# Editing a minibinder against a DUF4325 domain-containing protein

The target was a DUF4325 domain-containing protein from Bacteroidales.

Target sequence: MKSLSLQPYSPIISDKTIGERIYNEILGLDPKENMVEIDMAGIISMTTYCAKQIFGKLYKELGPNLFEKNIIFKKVSTDVLLIIKMGIKNAVLQQV

Starting binder sequence: QPDLEKMTSEELITYLVDELVLPEPDIEYVKRIFKRAYKSIKESGDSERLERLFYLVADFFEEMFGESTEELLEN

In silico complex, binder last:
Amino acid sequence: MKSLSLQPYSPIISDKTIGERIYNEILGLDPKENMVEIDMAGIISMTTYCAKQIFGKLYKELGPNLFEKNIIFKKVSTDVLLIIKMGIKNAVLQQV
Amino acid sequence: QPDLEKMTSEELITYLVDELVLPEPDIEYVKRIFKRAYKSIKESGDSERLERLFYLVADFFEEMFGESTEELLEN
């Protein structure tokens, strides 16, 4: 199991450059082959754009089964989890 | 379908998102949940957090489905 803390990006993830960096950091842990634990302590919110950019894109690349198996959220608030769900829905619908 | 009038504001917002992310959301039902959630937030003396989350969901709904929530929020 690999781990990544998003605490350095606390309290709100809203910057496009930070979103892209987080996505690349997750990819660097090879989530196709490893369970990746994402620690969201200190993250109180994020934009749906960043949620799409990170988790929506990851969901589409891994597919539903592998995403559910290998991407593990830890210390995630209910608010952020809802935003992640919406970001994933956005990516699946190919929102423009 | 649950009794929307028995649900808390947080439960309504959670349910709203869960219905919105379904493969084929029932837009008219989602609008009913929106109306009830807004009323519940106003009646409960407003949590700043829940109000912000509600408007974020409303913005998402309008963007993704080309719908307006303006009429639903007028009262």

Every structure and every effect on binding described here was computed, so each is a plausible estimate rather than a measurement.

## I13L + P25D

The candidate carrying I13L + P25D was predicted to bind more weakly than its parent, the starting design. In the binder's first helix, Leu13 only grazed target Leu82, as isoleucine had. Replacing loop residue Pro25 removed a faint contact with target Lys89. Nearby, binder Val21 lost its packing against target Lys85 and Lys89, and the backbone of binder Leu22 lost its hydrogen bond to Lys89. Proline restricts backbone motion, so its removal may have loosened this region, although the two edits were not tested separately.

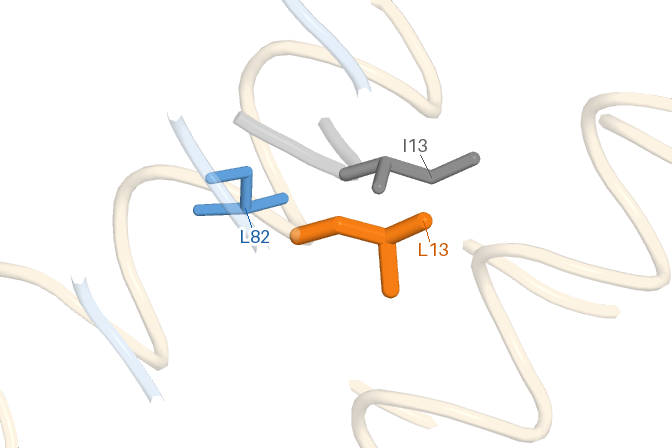
I13L is shown beside target Leu82, with the old side chain in gray, the new one in orange and the target residue in blue. Each close-up shows one of several predicted models, with close polar atoms joined by dashes; the text follows the consensus of the predictions, so the two can differ.

## R49Y + L53K

R49Y + L53K was predicted to weaken binding. In the parent's third helix, Arg49 and Leu53 both lay against target Asp79, with the arginine forming a salt bridge. Tyr49 offered a hydrogen bond instead, and Lys53 took over the charge pairing. Having a salt bridge somewhere was apparently insufficient, perhaps because a lysine at position 53 must give up favorable contact with water.

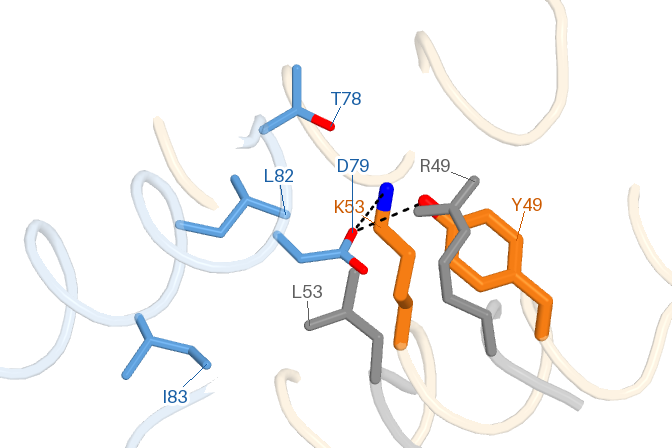
R49Y + L53K is shown with target Thr78, Asp79, Leu82 and Ile83.

## L56I + E74N

With L56I + E74N, the candidate was predicted to bind more tightly, and it became the parent. In the binder's third helix, Leu56 had touched target Ile83 and Met86, whereas Ile56 kept only Ile83. Position 74, in the fourth helix, made no lasting target contact in either form. The contacts did not explain the gain, though the branched isoleucine may have fitted this nonpolar patch better.

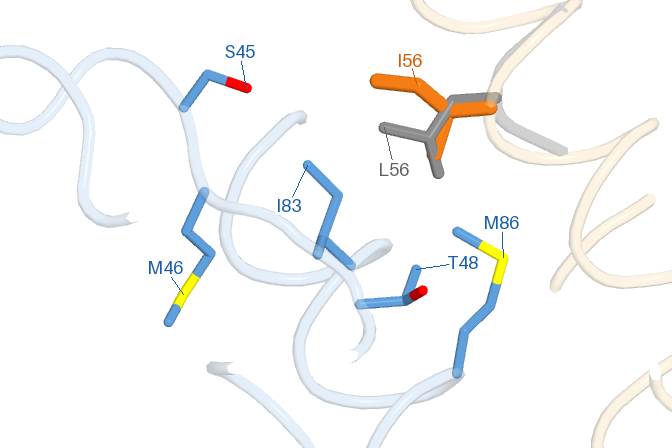
L56I is shown among target Ser45, Met46, Thr48, Ile83 and Met86.

## Y55K + F65L + S68D

Y55K + F65L + S68D left predicted binding about the same, so the parent was retained. Binder positions 55 and 68 did not engage the target before or after, and Leu65 gave up the phenylalanine's glancing contacts with target Lys89 and Leu93. Binder Met64 gained target Lys89, while it and binder Phe60 lost target Asn90, and binder Val21 lost target Lys85. This edge of the interface seemed to tolerate some rearrangement.

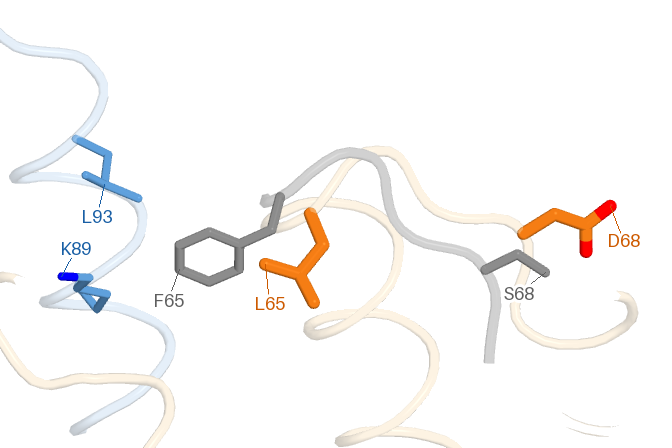
F65L + S68D is shown with target Lys89 and Leu93.

## V21T + M64I

The V21T + M64I candidate was predicted to bind about as tightly as the parent and was not carried forward. Binder Thr21, similar to valine in shape but bearing a hydroxyl, stayed against target Lys85 and Lys89 and also reached Met86. Binder Ile64 met target Asn90 and Leu93 just as methionine had. Both replacements roughly preserved side-chain size, which probably let the packing survive.

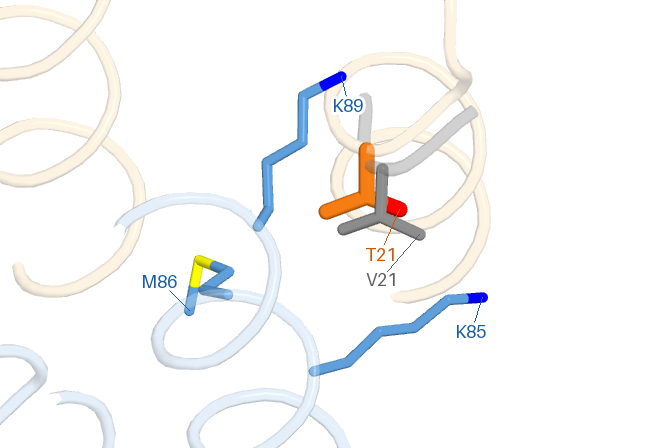
V21T is shown beside target Lys85, Met86 and Lys89.

## E24D + L72V

E24D + L72V was predicted to strengthen binding, and both edits passed into the new parent. Each shortened a binder side chain while keeping its character, acidic at loop position 24 and nonpolar at position 72 in the fourth helix. Neither site had a persistent target contact before or after. An effect on the binder's own shape was possible, but the contacts offered no explanation.

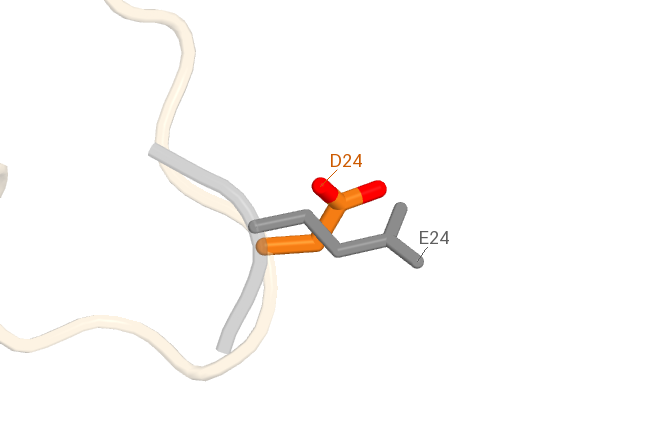
E24D is shown, with no target residue near enough to be drawn.

## I13E + I56T

I13E + I56T was predicted to weaken binding greatly, and the candidate could not be placed reliably on the target. In the parent, Ile13 had brushed target Leu82 and Ile56 had rested on target Ile83. Putting a charge and a hydroxyl near these hydrocarbon side chains may have left polar groups without partners. Glu13 could also have disturbed the packing between the binder's helices.

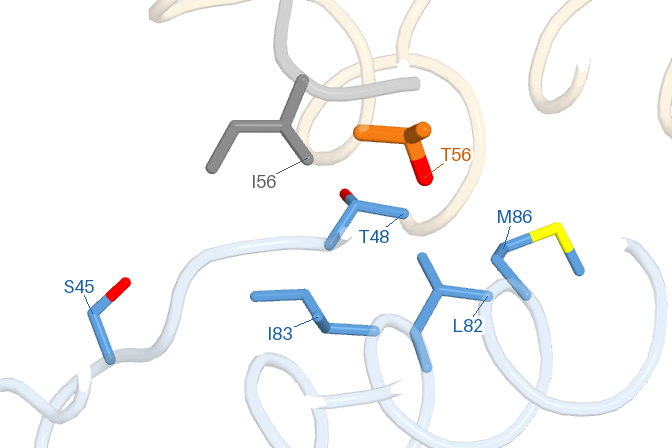
I56T is shown among target Ser45, Thr48, Leu82, Ile83 and Met86.

## L22A + I56A + V57P

The candidate with L22A + I56A + V57P was predicted to bind much more weakly. Binder Ala22 lost the backbone hydrogen bond to target Lys89, and binder Ala56 no longer reached target Ile83. Binder Pro57 still touched target Met86, but proline lacks the amide hydrogen used within a helix and may have distorted the third helix. Binder Val17 and Val21 both left that methionine, and new contacts, including a salt bridge from binder Arg52 to target Asp79, did not compensate.

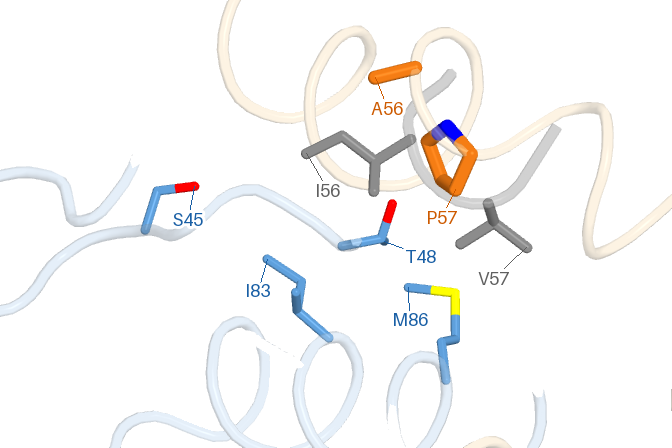
I56A + V57P is shown with target Ser45, Thr48, Ile83 and Met86.

## E10Q + L53F + F60L

E10Q + L53F + F60L was predicted to weaken binding sharply. Binder Gln10 removed a negative charge near the like-charged target Asp79, and binder Phe53 extended from Asp79 to target Leu82 and Ile83. However, binder Arg49 lost its packing against Asp79. Binder Leu60 kept target Met86 but exchanged Lys89 and Asn90 for Thr48. Losing the ring at position 60, or crowding at position 53, may have outweighed any relief of charge repulsion.

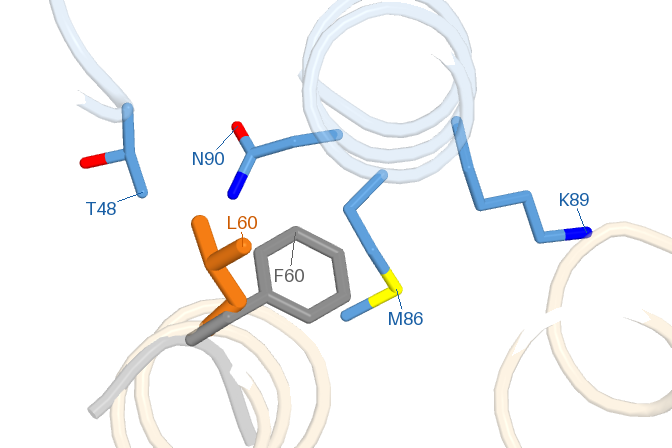
F60L is shown with target Thr48, Met86, Lys89 and Asn90.

## V21A + R49M

With V21A + R49M, the binder was predicted to bind far more weakly, and no dependable bound arrangement emerged. The parent's Val21 had covered target Lys85, Met86 and Lys89, while its Arg49 had paired with target Asp79. Alanine offers less packing surface and methionine has no charge, so the candidate probably lost support on two helices at once.

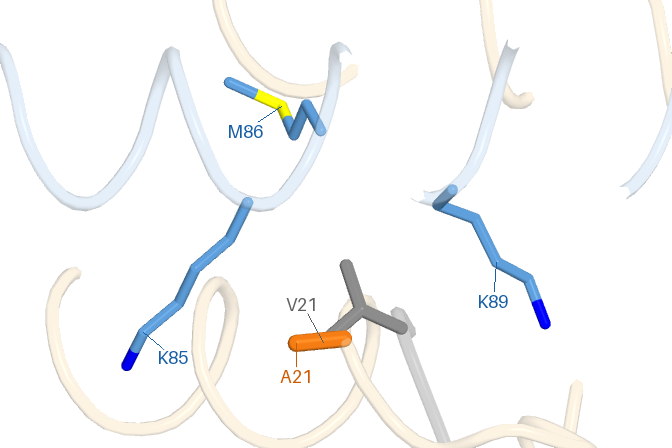
V21A is overlaid on the parent's pose, beside target Lys85, Met86 and Lys89.

## V17Q + M64F

V17Q + M64F was predicted to weaken binding severely, leaving the binder's placement uncertain. Binder Val17, in the first helix, had nestled against target Leu82 and Met86, a greasy setting that would poorly suit glutamine's amide. Binder Met64 had lain along target Asn90 and Leu93, where a rigid ring might have fitted less easily than methionine or isoleucine.

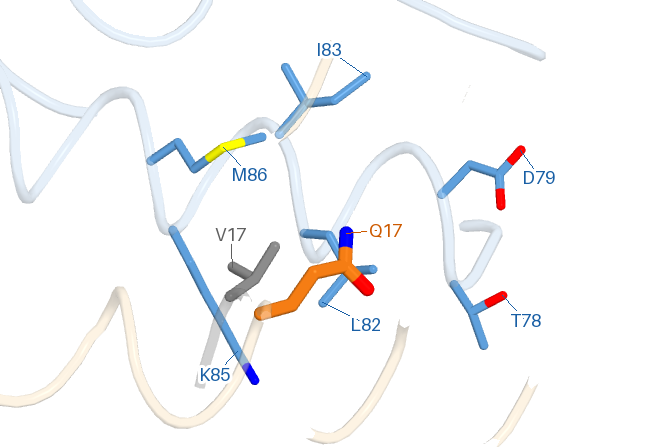
V17Q is overlaid on the parent's pose, among target residues including Leu82, Lys85 and Met86.

## D18G + V57Q

The D18G + V57Q candidate was predicted to bind much more weakly. Glycine erased the salt bridge from binder Asp18 to target Lys85, and its flexibility tends to destabilize helices. Binder Gln57 only skimmed target Leu82 and Met86, where valine had sat firmly against the methionine. The binder shifted, and its Val17 and Val21 also lost Met86, suggesting that these contacts depended on one another.

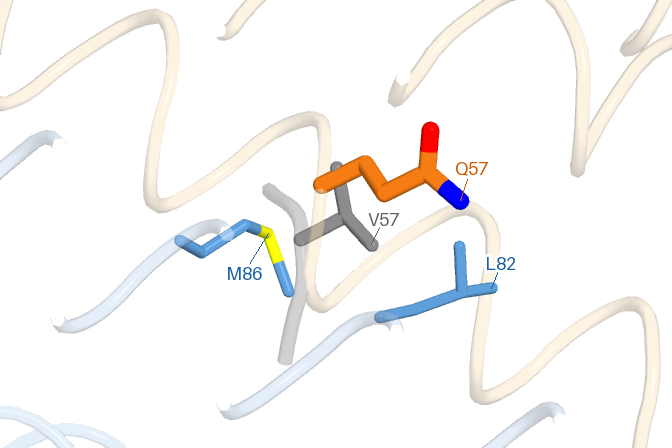
V57Q is shown beside target Leu82 and Met86.

## V17W + M64H

V17W + M64H was predicted to weaken binding greatly, with no trustworthy model of the complex. Tryptophan is largely nonpolar, but it was probably too big for the space binder Val17 had filled beside target Leu82 and Met86. Binder His64 also put a polar ring where methionine had met target Asn90 and Leu93, so either edit could have contributed.

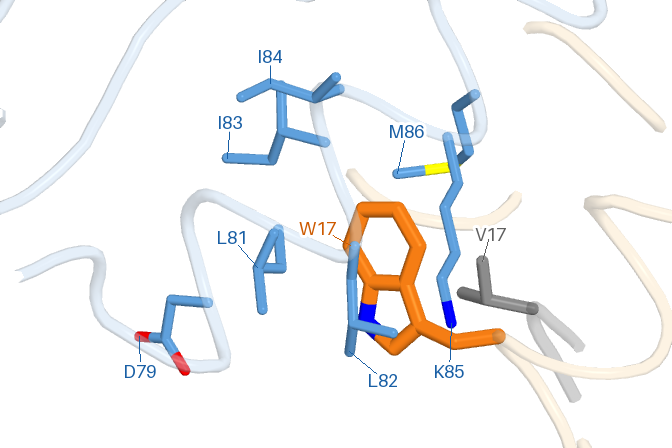
V17W is overlaid on the parent's pose, among target residues including Leu82, Ile83, Lys85 and Met86.

## V17Y + P23F

The candidate bearing V17Y + P23F was predicted to bind far more weakly and found no convincing position on the target. Like glutamine and tryptophan, tyrosine is larger than binder Val17, again pointing to limited room against target Leu82 and Met86. Binder Pro23 had only lightly touched target Lys89, but its replacement may have altered the loop.

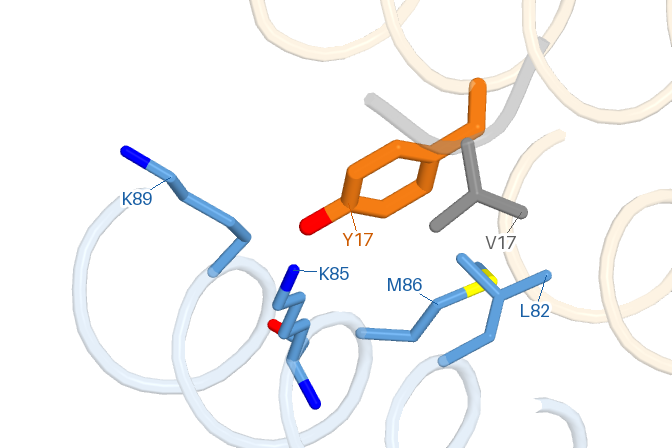
V17Y is shown with target Leu82, Lys85, Met86 and Lys89.

## P23A + F60R

P23A + F60R was predicted to weaken binding drastically, and the new contacts could not be assigned. The parent's Phe60 had spread across target Met86, Lys89 and Asn90. Arginine would replace that aromatic surface with a positive charge close to the target's lysine, a likely mismatch. Losing the stiffness of binder Pro23 may have added to the cost.

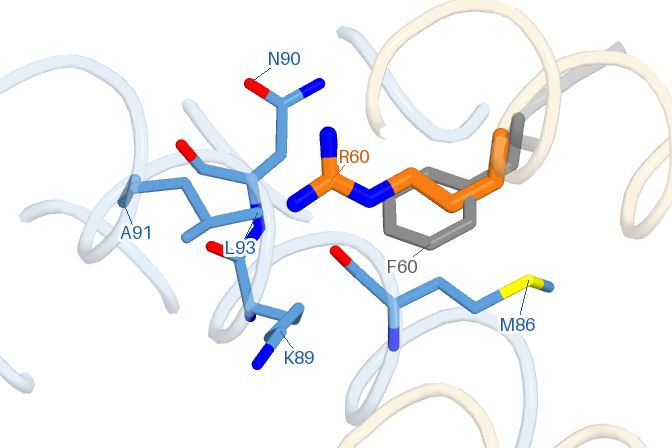
F60R is overlaid on the parent's pose, near target Met86, Lys89, Asn90 and Leu93.

## T14V + V57Y

With T14V + V57Y, the candidate was predicted to bind much more weakly, and its docking was unresolved. Binder Thr14 had leaned on target Leu82, and binder Val57 on target Met86. Because valine nearly matches threonine in shape, the bulky tyrosine was the likelier cause, although this pair could not establish that.

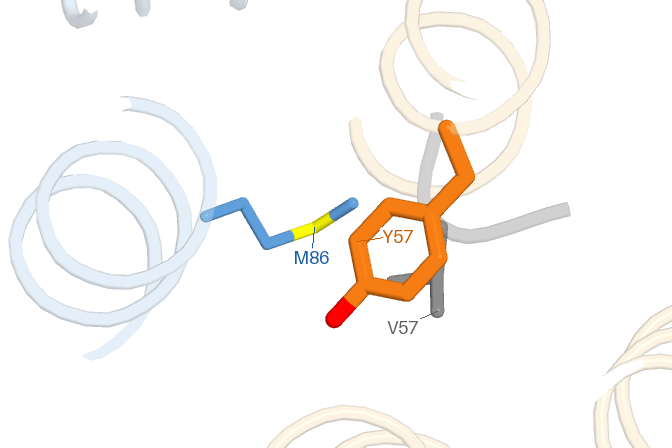
V57Y is shown beside target Met86.

## E19H + V30A + E51L

E19H + V30A + E51L was predicted to strengthen binding, making this candidate the parent. The edits lay in the binder's first, second and third helices, and none of the old or new residues consistently met the target. Binder Val21 even lost target Met86, and binder Phe60 lost target Asn90. The contacts did not account for the gain, though alanine and leucine both favor helices and might have helped the fold.

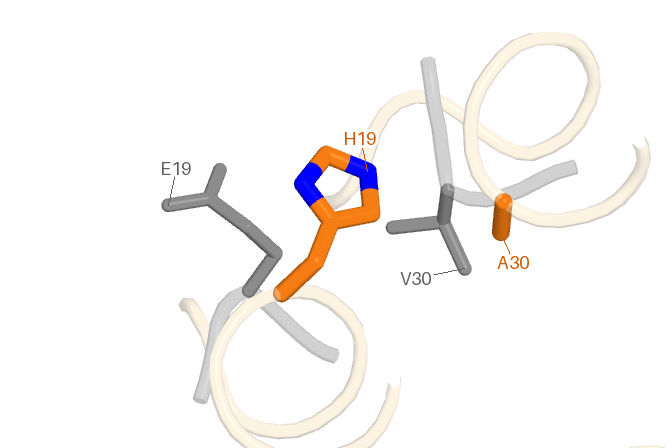
E19H + V30A is shown, with no target residue within drawing range.

## T14M + V57W + E63L

T14M + V57W + E63L was predicted to weaken binding greatly, with no reliable bound structure. Larger side chains replaced binder Thr14 and Val57, which had fitted against target Leu82 and Met86, respectively. Leucine also could not reproduce the hydrogen bond from binder Glu63 to target Asn90. Crowding and the loss of this polar link were both plausible causes.

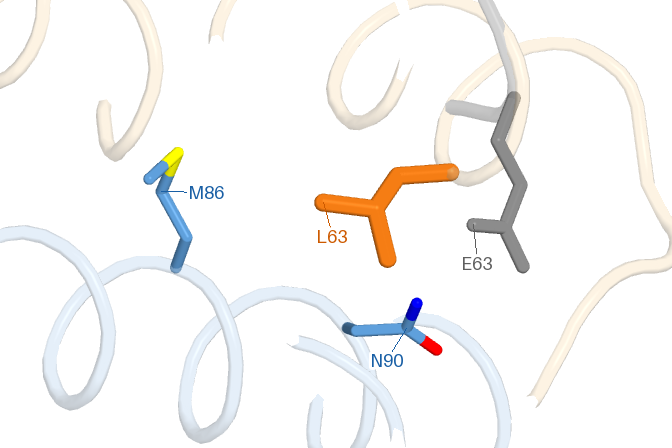
E63L is overlaid on the parent's pose, beside target Met86 and Asn90.

## The final design and what the predictions favored

The best design combined E19H + E24D + V30A + E51L + L56I + L72V + E74N and was predicted to bind far more tightly than the starting binder.

Final sequence: QPDLEKMTSEELITYLVDHLVLPDPDIEYAKRIFKRAYKSIKESGDSERLLRLFYIVADFFEEMFGESTEEVLNN

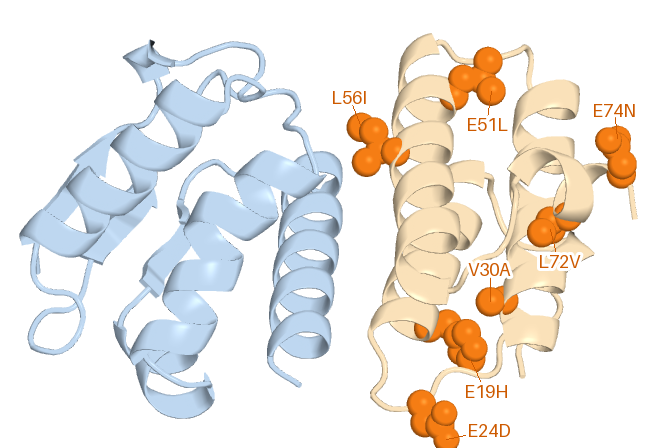
The whole final complex is shown with the target in pale blue, the binder in pale orange and the side chains that differ from the start as orange spheres.

Of the retained edits, only L56I directly engaged the target. Because edits always came in groups, the preferences of individual positions remained inferences.

The predictions favored a close nonpolar fit around target Leu82, Ile83 and Met86. On the binder, that meant compact valines at positions 17 and 57, leucine at 53, isoleucine at 56 and an aromatic ring at 60, with Thr14 alongside. Polar links surrounded this patch: binder Arg49 to target Asp79, binder Asp18 to target Lys85, binder Glu63 to target Asn90, and the backbone of binder Leu22 to target Lys89. Binder positions 21 and 64 tolerated replacements of similar size.

Candidates fared poorly in the predictions when they put bulky or polar residues at binder position 17 or 57, shrank position 56, replaced Phe60 or Arg49, removed prolines from the loop after the first helix, or introduced glycine or proline into the contacting helices. The favored approach was to preserve the snug hydrophobic center and its polar rim, edit conservatively within it, and explore more freely away from the target.